Student: The target is a MarR family transcriptional regulator from Vibrio.

Target sequence: MKQSRLRDNHKPIYAILWLLERSGGPDKPVPSSTLANLIERSVMTYELNRKNYNRTCRTLVEHGMLARIRDSHNGRVFFNLTDKSREIAEQCFLDVFNMPLEAFLRGE

Starting minibinder: MLTEEEIFEEVDKLTEKFYEAREGSGIDIEEAIEEASETFMENGLEPVSEKFEEGDPEKAKQILRKALTRLLVRLYWYFVEEEEEEEEEQ

The predicted pose of the binder on its target:
């Protein structure tokens, strides 16, 4: 199995979370359903398969690449980056959007 | 014909119109993301791609996707701030 294909499936998750963290500040976990919607609308040309998305997120949590937070009151699942995924987040953003995040935020 | 920079300016204008039309509407963030995406693609993608000076519709789609992503991120944080304000008022 090619390692690049596995990273290609994961990169949009890191890229969007990095964009949100850098645009709105750290320590604001993102609801899983909202993250999926943002990925689908921002980087995909077709409907996101939510079962595959959920499986991918579970794998990333198991590998320490995502932090999973569950709201005990309503059961909503949230995700955040970890130190490991932050190390590669800018490169993932570059690969997905073909420009540096800071330039993207300025509208260049 | 429009340059890439002029396309971003047109998209920013569409973004401002969307914010103004939805301010105070009461819809939730996931509805807002869906509406913005559909409105933006219906009203922005084809007219702007036809105006792109290079005549490359695939490149124009990529530019519009980046601009849409900027809109959705700004919309996301707008709703997060709005929810926090409503909680404080209760």
């Amino acid at each position: 199995m090619k390692q690049s294909r596995l990273r290609d499936n994961h990169k949009p998750i890191y890229a969007i979370l990095w964009l949100l963290e850098r645009s709105g500040g750290p320590d604001k976990p993102v609801p899983s359903s909202t993250l999926a919607n943002l990925i689908e609308r921002s980087v995909m040309t077709y409907e996101l398969n939510r079962k595959n998305y959920n499986r991918t997120c579970r794998t990333l949590v198991e590998h320490g690449m995502l932090a999973r937070i569950r709201d005990s009151h309503n059961g909503r699942v949230f995700f955040n980056l970890t130190d490991k995924s932050r190390e590669i987040a800018e490169q993932c953003f570059l690969d997905v959007f073909n420009m540096p995040l800071e330039a993207f935020l300025r509208g260049e | 014909m429009l340059t890439e920079e002029e396309i971003f300016e047109e998209v920013d204008k569409l973004t401002e119109k969307f914010y103004e039309a939805r301010e105070g509407s009461g819809i939730d963030i996931e509805e807002a993301i869906e509406e913005a995406s559909e409105t933006f693609m219906e009203n922005g993608l084809e007219p702007v791609s036809e105006k792109f000076e290079e005549g490359d519709p695939e490149k124009a789609k990529q530019i519009l996707r980046k601009a849409l992503t900027r809109l959705l991120v700004r919309l996301y944080w707008y709703f997060v701030e709005e929810e926090e304000e409503e909680e404080e008022e209760q």

Tutor: All structures and binding changes here come from computational predictions, not from measurements.

Student: What does the binder substitution S37W do?

Tutor: It is predicted to strengthen binding, and it becomes the current lead. Ser37, on helix 2, rests against the target's Arg41, and so does tryptophan, whose broad ring probably covers the arginine better. Nearby, binder Ile29 and Glu30 gain packing against target Thr34, and binder Glu34 forms a hydrogen bond to target Asn37.

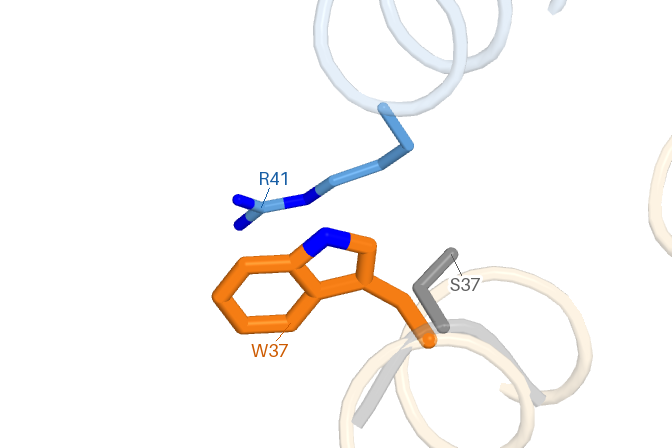
S37W beside target Arg41, with the old side chain in gray, the new one in orange and the target in blue. Only one of the repeated predictions is pictured each time, with dashes for its possible hydrogen bonds; a bond that most other predictions lack is treated as absent in the text.

Student: What about T69N, on helix 3?

Tutor: The predicted effect is strongly negative. Thr69 sits against the target's Ser42, Phe97 and Phe104, and with asparagine the binder can no longer be placed reliably. A polar amide may be a poor match for those aromatic rings.

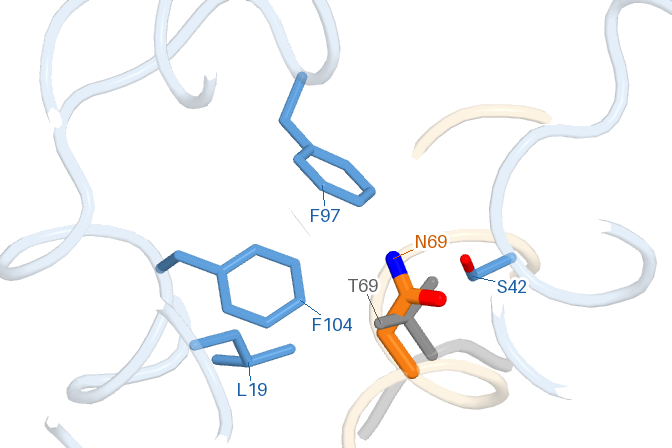
T69N with target Leu19, Ser42, Phe97 and Phe104.

Student: And K66R, on the same helix?

Tutor: It is expected to help, and it joins S37W in the current lead. Like lysine, arginine lies against target Met99 and Phe104, but it adds hydrogen bonds to the backbone of target Phe97 and Asn98. Its branched tip seems better suited to bridging neighbouring carbonyls.

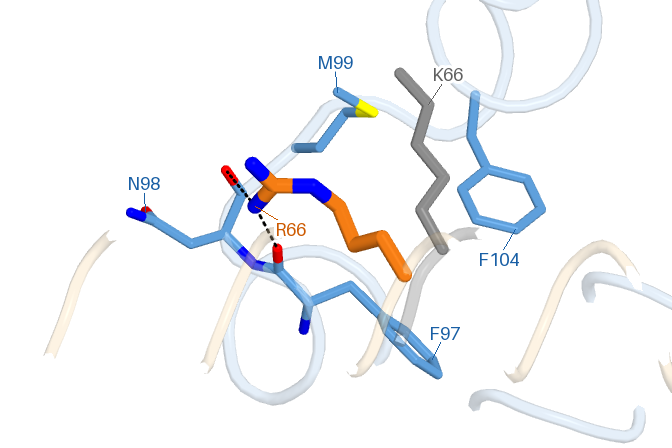
K66R with target Phe97, Asn98, Met99 and Phe104.

Student: How does E58Y fare?

Tutor: It is predicted to weaken binding. Glu58, on helix 3, has no lasting contact with the target, and tyrosine only grazes target Asn98. Meanwhile, binder Arg66 loses its backbone hydrogen bonds and binder Leu72 leaves target Ser42, so the ring may disturb more than it adds.

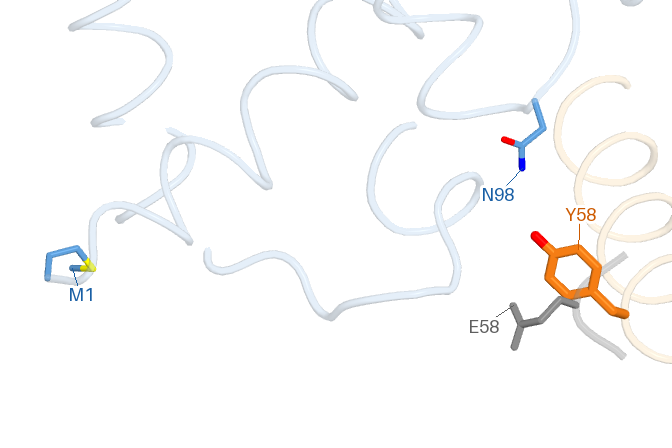
E58Y with target Met1 and Asn98.

Student: What happens with Y76A?

Tutor: The modelled interface deteriorates sharply. Tyr76 reaches from helix 3 to the target's Leu20, Thr34 and Leu38, whereas the alanine variant has no dependable bound arrangement. Presumably a methyl group cannot cover the largely nonpolar patch that the ring occupies.

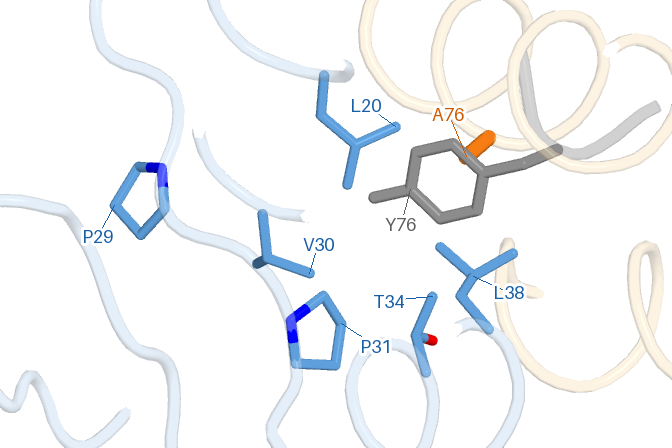
Y76A with target residues including Leu20, Thr34 and Leu38.

Student: What does R66E do?

Tutor: It is expected to hurt badly. Glutamate keeps contact with target Met99 but loses target Phe104 and the hydrogen bonds to the target's backbone. A carboxylate has no hydrogen to donate to carbonyls, which probably accounts for much of the loss.

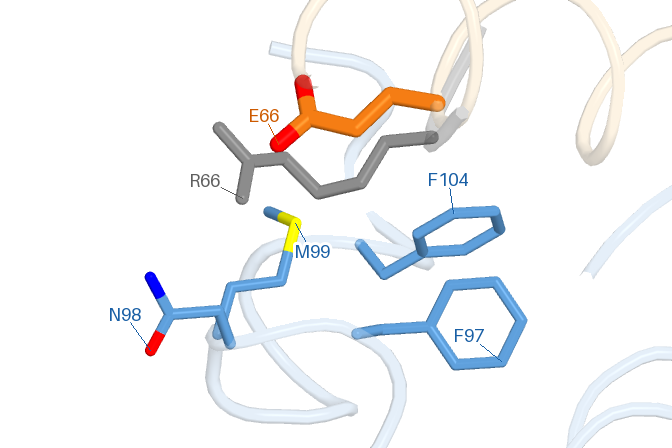
R66E with target Phe97, Asn98, Met99 and Phe104.

Student: How about L72I?

Tutor: It is predicted to diminish binding greatly. Leu72, on helix 3, leans on target Arg41 and Ser42, while isoleucine meets target Leu38 instead. Binder Ile33 loses its contacts with target Asn37 and Leu38, although binder Trp77 gains contacts with target Leu20 and Ser23. Branching closer to the backbone may change how the helices settle on the target.

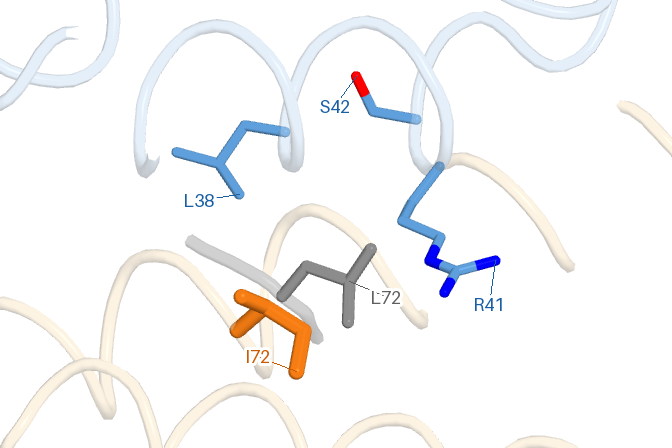
L72I with target Leu38, Arg41 and Ser42.

Student: And next door, V73H?

Tutor: The predicted effect is large and negative. Val73 nestles against the target's Leu19 and Leu20. Histidine keeps only Leu19, and binder Leu72 parts from target Ser42. The larger, more polar ring probably fits this greasy spot poorly.

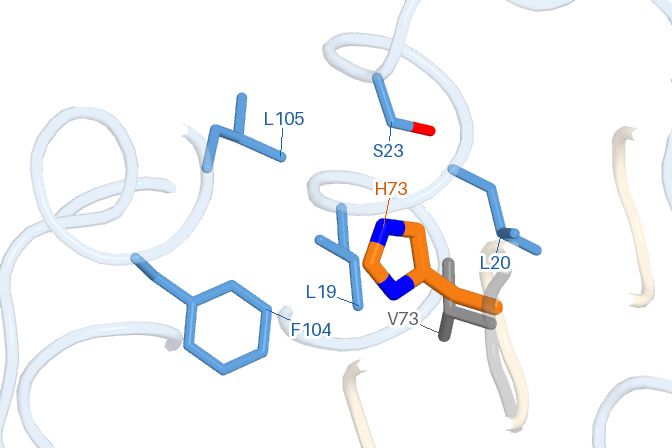
V73H with target Leu19, Leu20, Ser23, Phe104 and Leu105.

Student: What comes of W77N, a turn further along?

Tutor: Binding is predicted to weaken severely. Trp77 spreads over target Leu20, Gly24 and Lys28 and forms a hydrogen bond to target Ser23. Asparagine keeps that bond but trades the packing for target Gly25. New contacts from binder Val80 to target Pro26 and binder Glu84 to target Lys28 do not compensate, suggesting that the ring's broad surface is what matters.

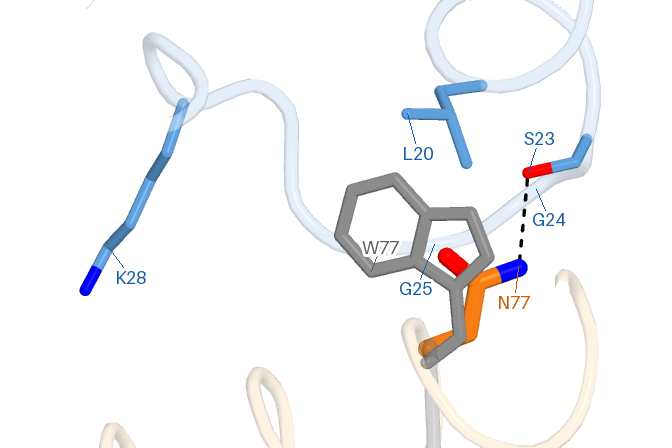
W77N with target Leu20, Ser23, Gly24, Gly25 and Lys28.

Student: What about E84T?

Tutor: Predicted binding is essentially unchanged, so the current lead stays. Glu84, late in helix 3, forms a salt bridge with target Lys28. Threonine makes no persistent contact, while binder Arg65 picks up target Val43. The bridge appears dispensable, as charge pairs exposed to water often are.

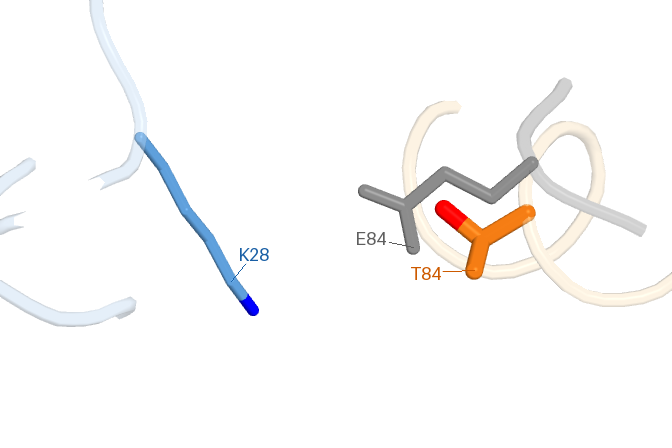
E84T with target Lys28.

Student: How does the step to R70E turn out?

Tutor: The modelled interface deteriorates markedly. Arg70, on helix 3, lies against target Phe104 and bonds to its backbone. Glutamate holds no contact there, and binder Arg66 also loses its backbone hydrogen bonds. As at position 66, the target seems to prefer a hydrogen bond donor to an acid.

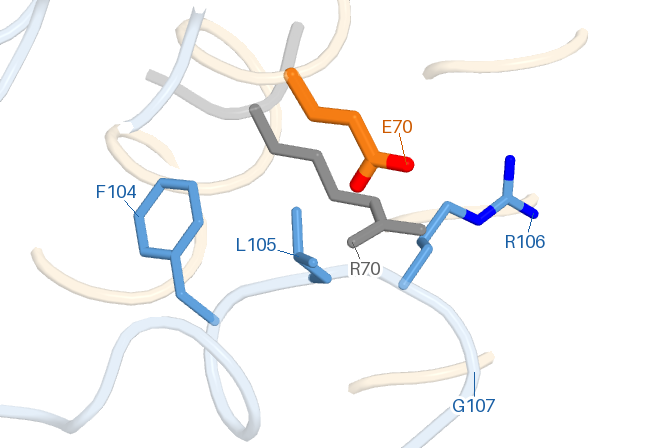
R70E with target Phe104, Leu105, Arg106 and Gly107.

Student: And T69Q?

Tutor: It is expected to hurt a great deal. Threonine's fit against target Ser42, Phe97 and Phe104 gives way to an uncertain placement of the whole binder. Like asparagine, glutamine may be too bulky and polar here.

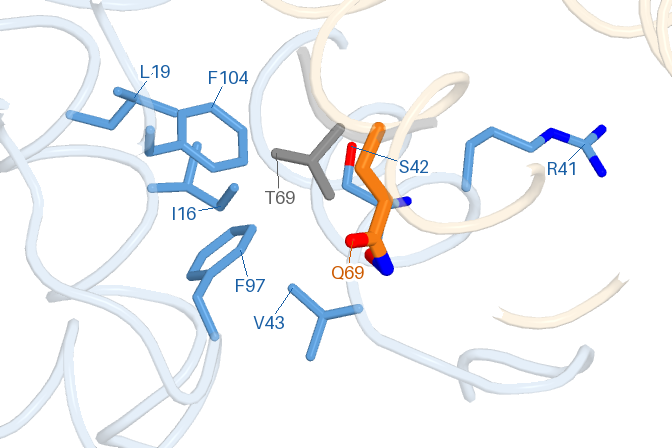
T69Q with target residues including Ser42, Phe97 and Phe104.

Student: What does E4K do, over on helix 1?

Tutor: It is predicted to diminish binding sharply. Glu4 only brushes target Met99, yet the lysine variant has no reliable position on the target. The contacts do not explain this.

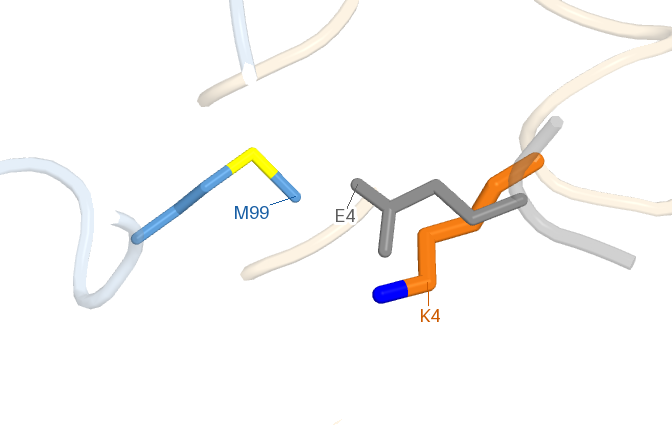
E4K near target Met99, with the variant laid onto the earlier design's pose.

Student: What happens with T69A?

Tutor: It is predicted to boost binding and is carried into the current lead. Of threonine's partners on the target, alanine keeps only Phe97. Binder Leu72 loses target Ser42, but binder Arg65 gains packing against target Val43 and Val96, and binder Trp77 bonds to the backbone of target Leu20. Given how both larger amides fare, a small side chain may let the helix seat more snugly.

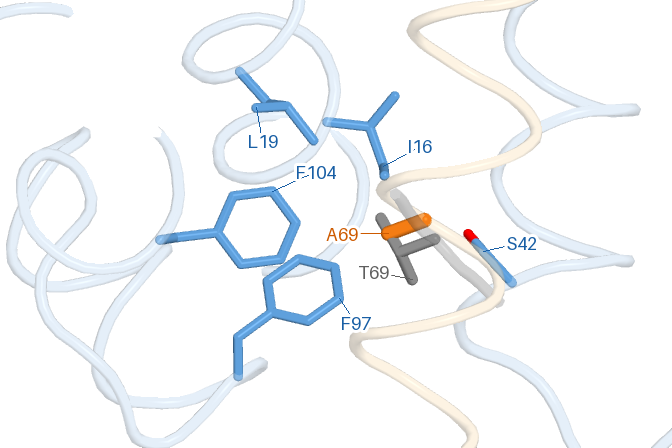
T69A with target Ile16, Leu19, Ser42, Phe97 and Phe104.

Student: What if W37S restores the original serine?

Tutor: The predicted effect is heavily negative. Serine still touches target Arg41 but lacks the hydrogen bond that Trp37 now makes to that residue's backbone. Binder Ile33 and Glu34 both lose target Asn37. An unfavourable pairing of binder Glu34 with target Glu40 also disappears, evidently without making up the loss. Tryptophan thus seems to support its neighbours' contacts as well as its own.

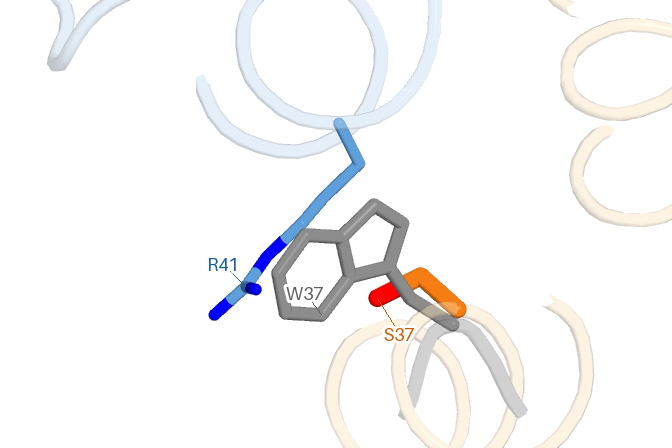
W37S with target Arg41.

Student: How about R65Q?

Tutor: The modelled interface holds about level, and the current lead keeps arginine. Arg65, on helix 3, contacts target Val43, Val96 and Phe97 and bonds to both valines' backbones. Glutamine rests against target Val43 and Phe97 and bonds to the backbone of target Met44 and Val96. Reach and hydrogen bonding therefore appear to matter more than charge.

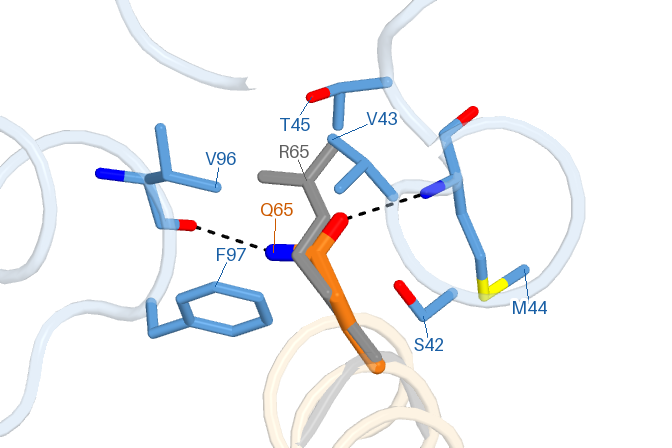
R65Q with target residues including Val43, Met44, Val96 and Phe97.

Student: And E4P?

Tutor: It is predicted to weaken binding drastically. Glu4 makes only a glancing contact with target Met99, but with proline no convincing complex emerges. Proline could disturb helix 1, though that would not explain the similar result with lysine. Losing the glutamate itself may matter, for reasons the contacts do not show.

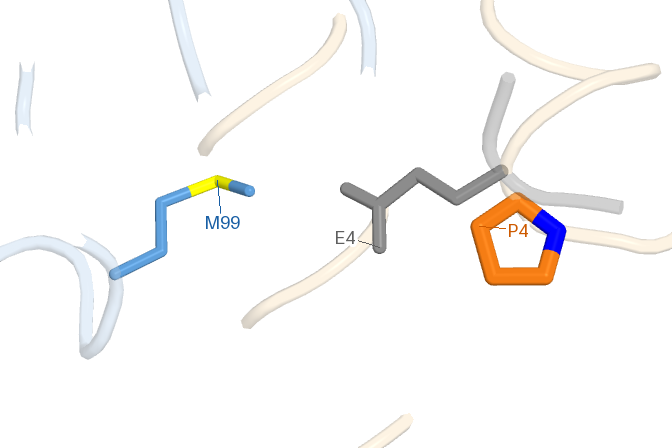
E4P with target Met99.

Student: Which design comes out best overall?

Tutor: The one carrying S37W/K66R/T69A. It is predicted to bind far better than the start, and its interface is modelled with confidence.

Final sequence: MLTEEEIFEEVDKLTEKFYEAREGSGIDIEEAIEEAWETFMENGLEPVSEKFEEGDPEKAKQILRRALARLLVRLYWYFVEEEEEEEEEQ

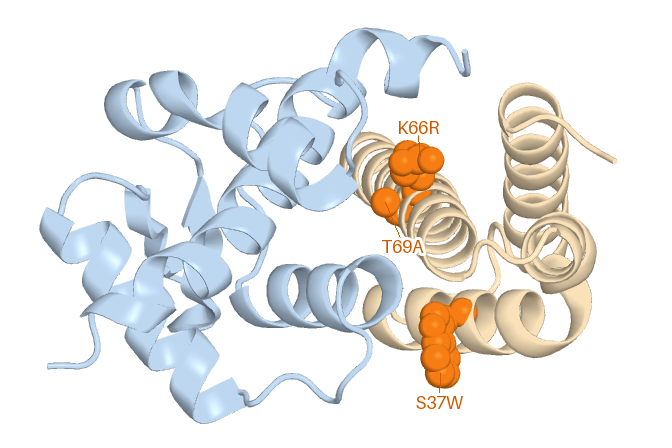
The final complex, with the target in pale blue, the binder in pale orange and the S37W/K66R/T69A side chains as orange spheres.

Student: So what does this target want from a binder?

Tutor: The predictions favor a closely fitted nonpolar face on the binder's helix 3: a small alanine at 69, leucine at 72, valine at 73, and large aromatics at 76 and 77 around target Leu20. They also favor long hydrogen bond donors facing the target's backbone, with arginine at 66 and 70 and either arginine or glutamine at 65. On helix 2, they prefer tryptophan at 37, against target Arg41.

The salt bridge from binder position 84 looks optional. The choices to avoid in the binder are acids at 66 or 70, amides at 69, isoleucine at 72, histidine at 73, tyrosine at 58, lysine or proline in place of Glu4, and small replacements for the rings at 37, 76 and 77.